Scientist: The target is a STAS/SEC14 domain-containing protein from Fulvivirga, possibly just one domain of it.

Target sequence: MKELLKLTKAGSKSPYLVFHLIDNDTLLFNWNGFLDVDNIIKVHEQSLELIKKHKIVNLIEDVRKFSGPFSKANDWFINTYTPSIIKLGVKKTAVILNDNVFTELSVTDLKENPEFKKMGLLYRVFGSMEDATEWIREDSKQTV

Starting minibinder: MNLADHPDGVMFRAGDRPPLAVMYKDSDGRVVLEFIPGREQTLTDDEIADVLADMADAAAYLRR

Here is the predicted structure of the unmutated complex.
Amino acid sequence: MKELLKLTKAGSKSPYLVFHLIDNDTLLFNWNGFLDVDNIIKVHEQSLELIKKHKIVNLIEDVRKFSGPFSKANDWFINTYTPSIIKLGVKKTAVILNDNVFTELSVTDLKENPEFKKMGLLYRVFGSMEDATEWIREDSKQTV
Amino acid sequence: MNLADHPDGVMFRAGDRPPLAVMYKDSDGRVVLEFIPGREQTLTDDEIADVLADMADAAAYLRR
Repeated sequence: MKELLKLTKAGSKSPYLVFHLIDNDTLLFNWNGFLDVDNIIKVHEQSLELIKKHKIVNLIEDVRKFSGPFSKANDWFINTYTPSIIKLGVKKTAVILNDNVFTELSVTDLKENPEFKKMGLLYRVFGSMEDATEWIREDSKQTV
Repeated sequence: MNLADHPDGVMFRAGDRPPLAVMYKDSDGRVVLEFIPGREQTLTDDEIADVLADMADAAAYLRR
């Protein structure tokens, strides 16, 4: 695991997001605390350069320490981010959740959106980093 | 309270510990900061700074 970029905000001592490279082909978003929707969008735009540079095939969004919510970004995720990462070669996205109802609602809203579902990105939710990385490392887990 | 009725709500935690507070907008449009009973904890100076910064940003977001 290699740290690529650490993002901080005024007043905080801990970063709100750290990007890590895993297995030379997987980008980890390690979230901590709160970030508003406009800045969530901006940092995802920044991730596109990392995805291109490192030829990323998989994303892991670890939102277990994220304060929520982000459902207001979901239209942007559908209309802009998902097409962009597919074009860059991303095949899988894993999301790691905990018991935060606001984060869970945001993920469910995106995951169950019909426009998102038809885009062909493999998108799955996990309760642990171990389960997420196991799925990422498998050749394929096709849903029938 | 039913947190699912407040989809823009925010949970705050220090480190890996369970949430200590929630913030949401009530039915009257007021921003509510609710501390969770039984979750009182000692925070380091760095944890205080992180939680306070997150609360300030969340309050500004909810008032939009």

Where is the site?

Colleague: It spans the target's loop from K9 to S14, the region around F34, the stretch from R64 to K72, and a patch around F102. The binder meets it with a helix, a strand and nearby loops. All structures and binding effects here are computed, not measured.

Scientist: Are I to V at position 48 and D to E at position 50 favourable changes to the binder?

Colleague: No, the pair is predicted to be unfavourable, so the parent, our best design so far, stays. Neither residue at 48 holds a contact. Helix residue D50 hydrogen-bonds to the target's K13 and S14 backbone, while E50 keeps just a bond to S14. The longer acid may fit poorly, though its effect isn't isolated.

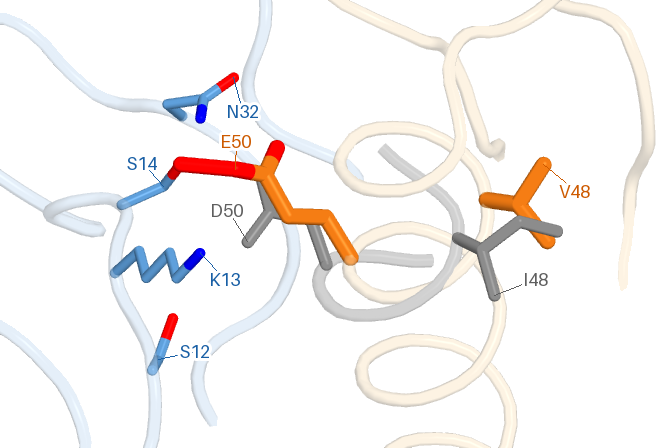
D to E at position 50, made with I to V at position 48, near the target's S12, K13 and S14, with the old side chain gray, the new orange and the target blue. Only one of the repeated predictions is pictured each time, with dashes for its possible hydrogen bonds; the text goes by what most predictions agree on, which may be fewer bonds.

Scientist: Would a variant with Y to R at position 61 be preferred over the parent?

Colleague: No, the parent is predicted to bind far better. Y61, on the helix, rests against the target's F34, V37 and P69. With arginine, the binder can't be placed reliably, perhaps because a flexible, charged chain suits that nonpolar patch poorly.

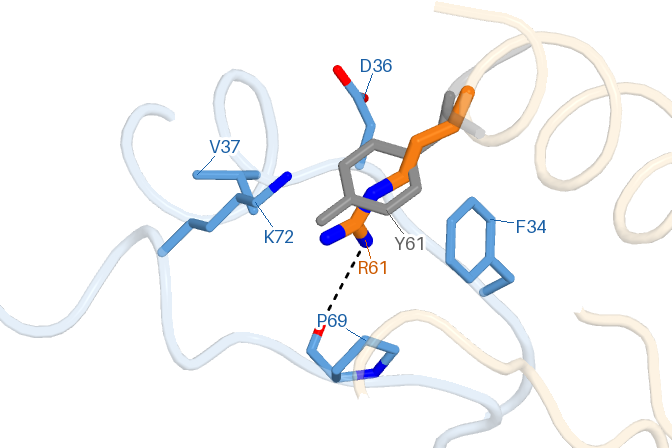
Y to R at position 61, with the target's F34, V37 and P69.

Scientist: Would D to Q at position 8 make binding worse or better?

Colleague: Better, by prediction, and this becomes the parent. Loop residue D8 forms a salt bridge with the target's K72. Q8 instead lies against P69 and K72 and hydrogen-bonds to S71, which apparently outweighs the lost charge pair.

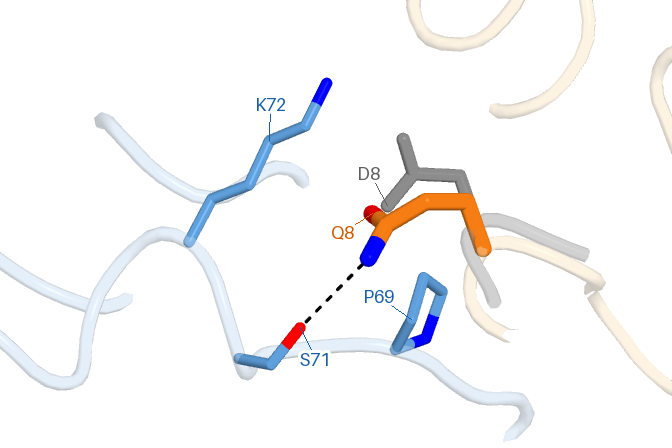
D to Q at position 8, with the target's P69, S71 and K72.

Scientist: Are R to D at position 13 and D to H at position 57 favourable?

Colleague: No, they're predicted to be strongly unfavourable. The binder's R13 leans on the target's K65, which D13 only grazes. H57 gains a hydrogen bond to the target's A10 backbone but gives up the salt bridge to K9. Either loss could matter.

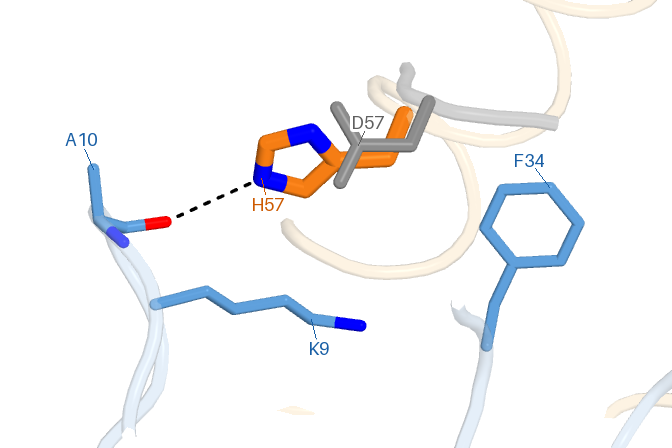
D to H at position 57, with the target's K9, A10 and F34.

Scientist: Would A to I at position 53 with R to K at position 64 be preferred?

Colleague: Yes, it's predicted to bind better, and both carry forward. A53 hardly reaches the target, whereas I53 settles against its G11 and S12. The binder's residue 64 loses a salt bridge to the target's D38, so the added packing is the likelier benefit, though neither replacement appears alone.

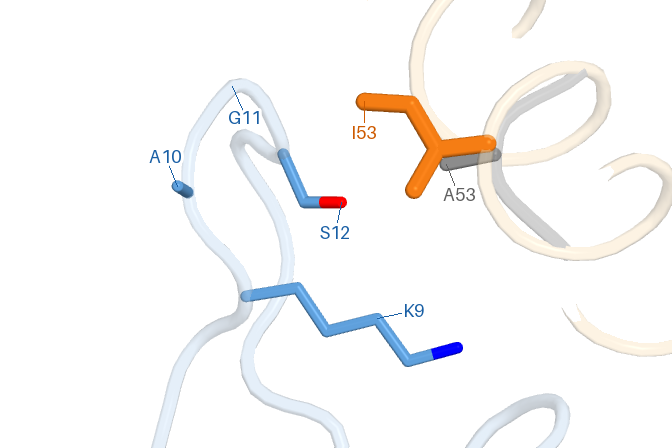
A to I at position 53, with the target's A10, G11 and S12.

Scientist: Would R to Y at position 13 with D to Y at position 50 be worse or better?

Colleague: Far worse in the model. Y13 meets the target's K65 but drops a hydrogen bond to its R64 backbone. Y50 trades the bonds to the target's K13 and S14 for bonds to N32. The binder shifts and its Q8 loses S71, suggesting the rings don't fit the original arrangement.

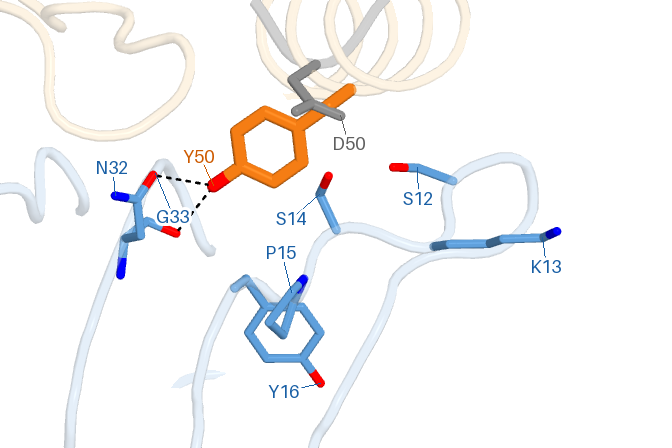
D to Y at position 50, with the target's S12, K13, S14 and N32.

Scientist: Are D to I at position 46 and D to Y at position 54 favourable?

Colleague: No, the prediction is strongly unfavourable. I46 loses contact with the target's K13. Helix residue D54 pairs with the target's K9 and hydrogen-bonds to the F34 backbone; tyrosine touches both but makes neither bond. The binder's D50 also loses its backbone bonds, so the damage seems to spread.

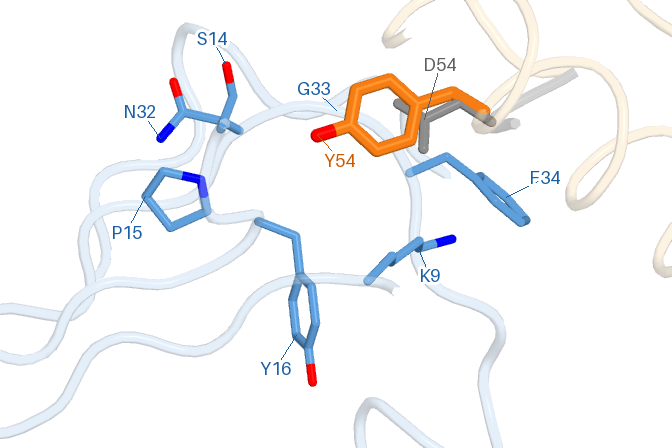
D to Y at position 54, with the target's K9, G33 and F34.

Scientist: Would D to V at position 54 alone be preferred?

Colleague: No, the parent is predicted to bind far better. Valine touches only the target's G33, the binder moves, and its D50 again loses its backbone bonds. That suggests D54's polar contacts position the helix.

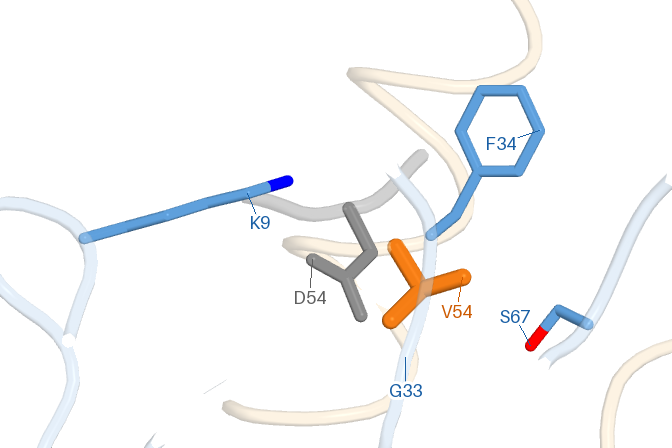
D to V at position 54, with the target's K9, G33 and F34.

Scientist: Would H to F at position 6 with D to N at position 54 be worse or better?

Colleague: Worse, as modelled. Either ring at 6 only brushes the target's F102. N54 hydrogen-bonds to the target's K9 but lacks the salt bridge and the F34 backbone bond. A similar shape without the charge seems insufficient.

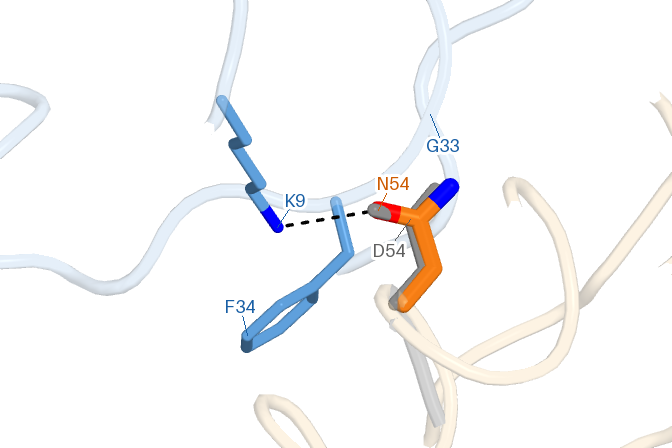
D to N at position 54, with the target's K9, G33 and F34.

Scientist: Are Q to R at position 8 and F to M at position 12 favourable?

Colleague: No, they're predicted to be very unfavourable. Strand position 12 stays marginal to the target's S67. R8 abandons glutamine's contacts and puts a positive charge beside the target's K72, so repulsion is a plausible cause.

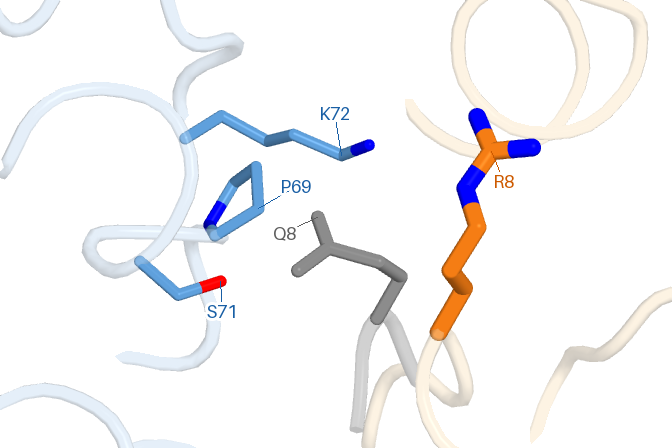
Q to R at position 8, with the target's P69, S71 and K72.

Scientist: Would H to Y at position 6 with A to V at position 14 be preferred?

Colleague: Yes, it's predicted to bind better and becomes the parent. The contacts don't explain why. Both are loop positions: 6 still just skims the target's F102, 14 holds no contact, and the binder's L3 even loses the target's V101.

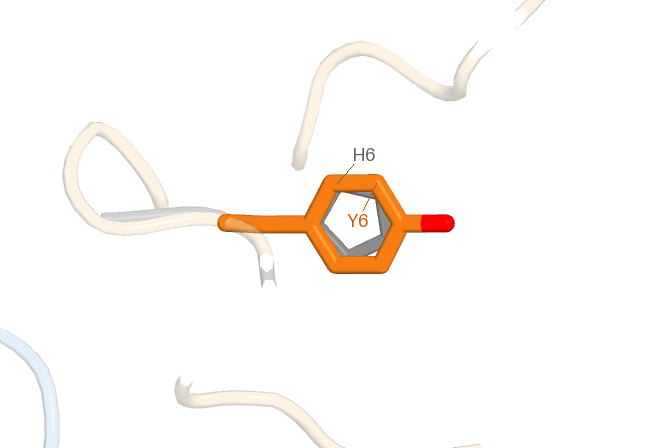
H to Y at position 6, with no target residue close enough to draw.

Scientist: Would D to E at position 57 with A to I at position 58 be worse or better?

Colleague: Much worse, by prediction. E57 keeps the salt bridge to the target's K9, and both positions still touch F34. But the binder's M11 loses its backbone pairing with the target's S67, and Q8 loses P69 and S71. The added bulk may pry those regions apart.

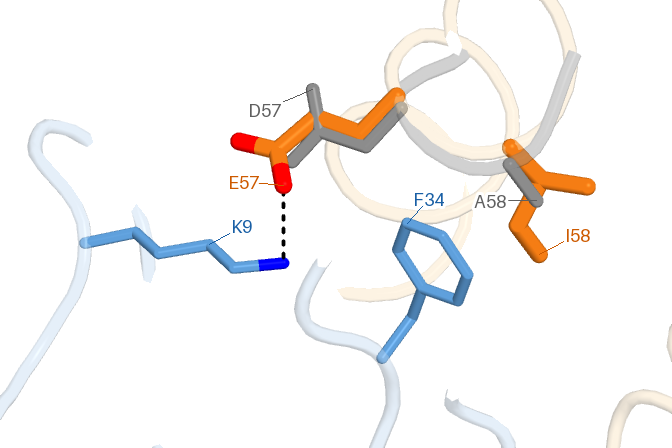
D to E at position 57 and A to I at position 58, with the target's K9 and F34.

Scientist: Is D to A at position 57 favourable?

Colleague: No, it's predicted to be unfavourable. Alanine still touches the target's F34 but can't pair with K9. A new salt bridge from the binder's D46 to the target's K13 apparently doesn't compensate.

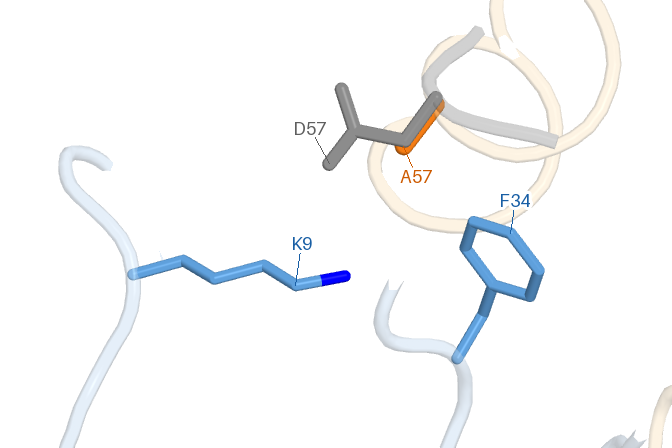
D to A at position 57, with the target's K9 and F34.

Scientist: Would G to D at position 15 with I to G at position 53 be preferred?

Colleague: No, the parent is predicted to bind better. D15 stays peripheral, while the binder's neighbouring D16 loses its salt bridge to the target's K65. G53 gives up the contact with the target's G11 and S12, and glycine can also destabilize a helix. Either replacement could contribute.

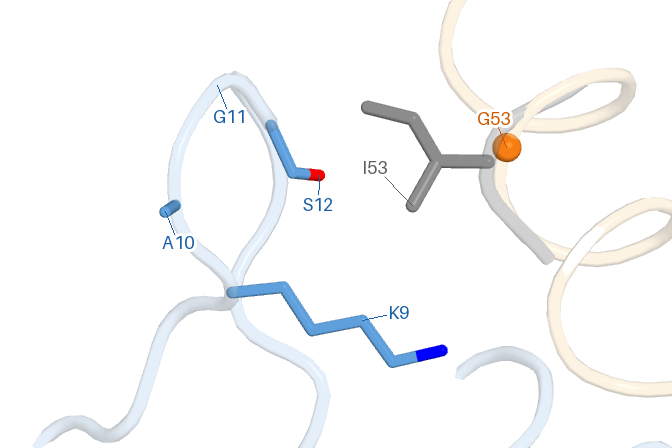
I to G at position 53, with the target's A10, G11 and S12.

Scientist: Would D to S at position 28 be worse or better?

Colleague: Neither; predicted binding is about the same, and the parent stays. This loop position makes no lasting target contact with either side chain.

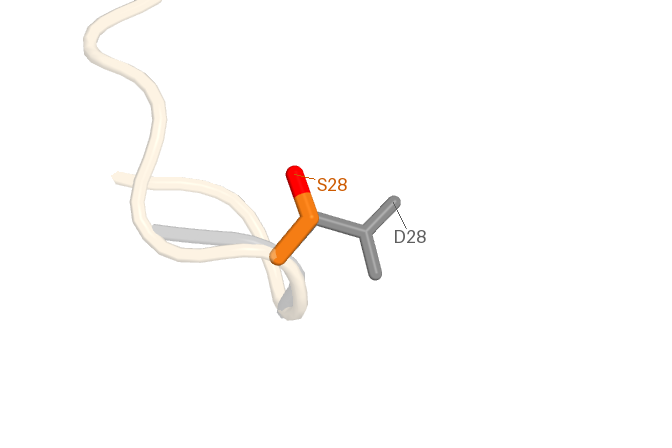
D to S at position 28, with no target residue close enough to draw.

Scientist: Are G to L at position 9 and D to A at position 54 favourable?

Colleague: No, they're predicted to be highly unfavourable, and the binder's placement becomes uncertain. Its G9 lies near the target's S67 to P69 and F102, where leucine might crowd. Alanine cannot make D54's polar bonds. Their effects can't be separated.

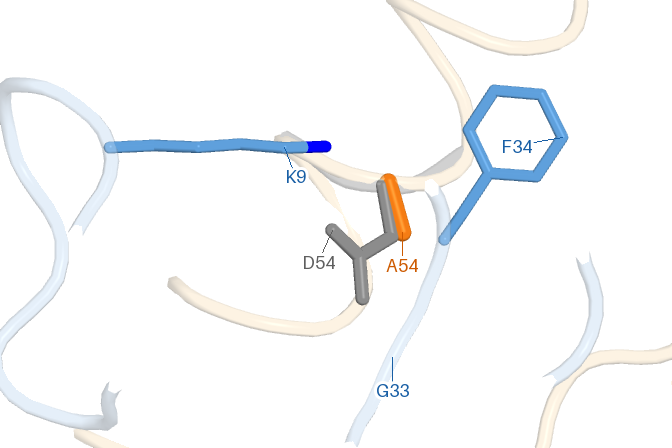
D to A at position 54, with the target's K9, G33 and F34.

Scientist: Would A to V at position 4 with M to A at position 11 be preferred?

Colleague: No, the model has the parent binding better. Position 4 remains on the fringe of the target's V101 and L105. Strand residue 11 keeps its backbone bonds to the target's S67 and touches F102, but no longer reaches N100. Alanine probably fills too little space.

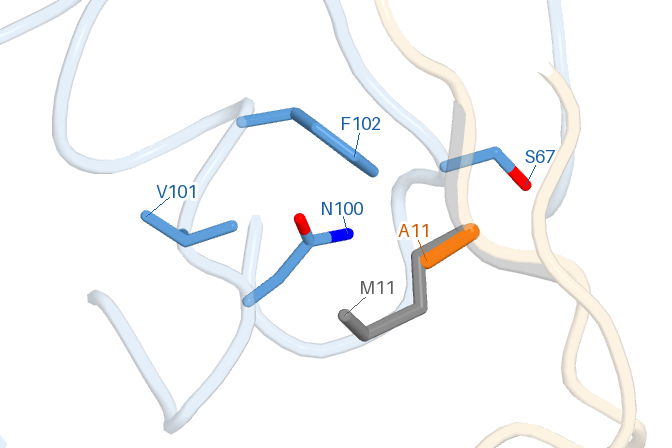
M to A at position 11, with the target's S67, N100 and F102.

Scientist: Would D to L at position 54 be worse or better?

Colleague: Far worse, by prediction. Leucine lies against the target's G33 and F34, but the K9 salt bridge and F34 backbone bond vanish, as do the backbone bonds made by the binder's D50. Nonpolar contact seems no substitute here.

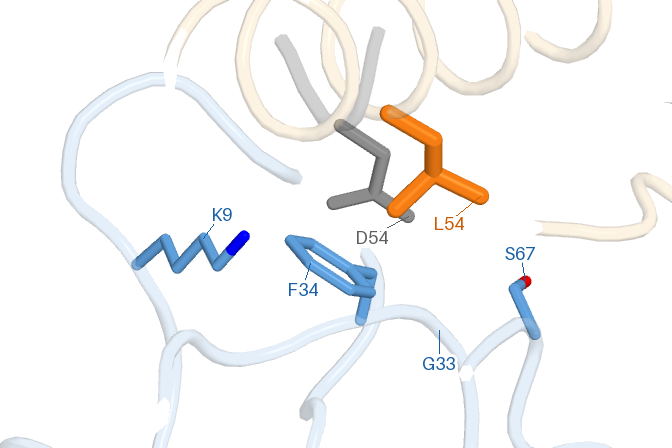
D to L at position 54, with the target's K9, G33 and F34.

Scientist: Are Y to W at position 6 and M to Q at position 11 favourable?

Colleague: No, they're predicted to be strongly unfavourable. W6 remains marginal, Q11 keeps methionine's contacts, and the binder's Q8 loses the target's P69. That hardly explains so large a drop, though a polar amide may suit the target's F102 less well.

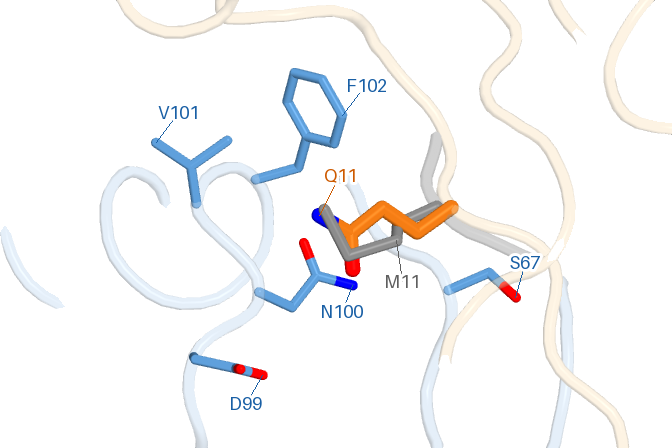
M to Q at position 11, with the target's S67, N100 and F102.

Scientist: Which design is best overall?

Colleague: The one carrying H to Y at position 6, D to Q at position 8, A to V at position 14, A to I at position 53 and R to K at position 64. It's predicted to bind far better than the start, with a confidently modelled interface.

Final sequence: MNLADYPQGVMFRVGDRPPLAVMYKDSDGRVVLEFIPGREQTLTDDEIADVLIDMADAAAYLRK

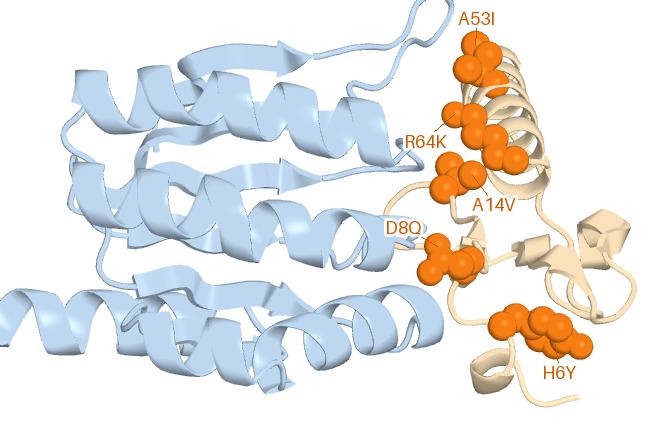
The whole final complex, with the target pale blue, the binder pale orange and side chains that differ from the start as orange spheres.

Scientist: What does this target want from a binder?

Colleague: The predictions favor a helix anchored by aspartates: D54 for the target's K9 and F34 backbone, D57 also for K9, and probably D50 for the K13 and S14 backbone. They favor aromatic Y61 against the target's F34, V37 and P69, and neutral, polar Q8 by its S71 and K72. With less certainty, since these replacements come in pairs, they favor nonpolar I53 against the target's G11 and S12, and M11 pairing with its S67 backbone while covering N100 and F102.

They argue against removing the charge at binder position 54 or 57 and against arginine at 61. More tentatively, avoid a positive charge at 8, a tiny or polar side chain at 11, and extra bulk at 9, 50 or 58.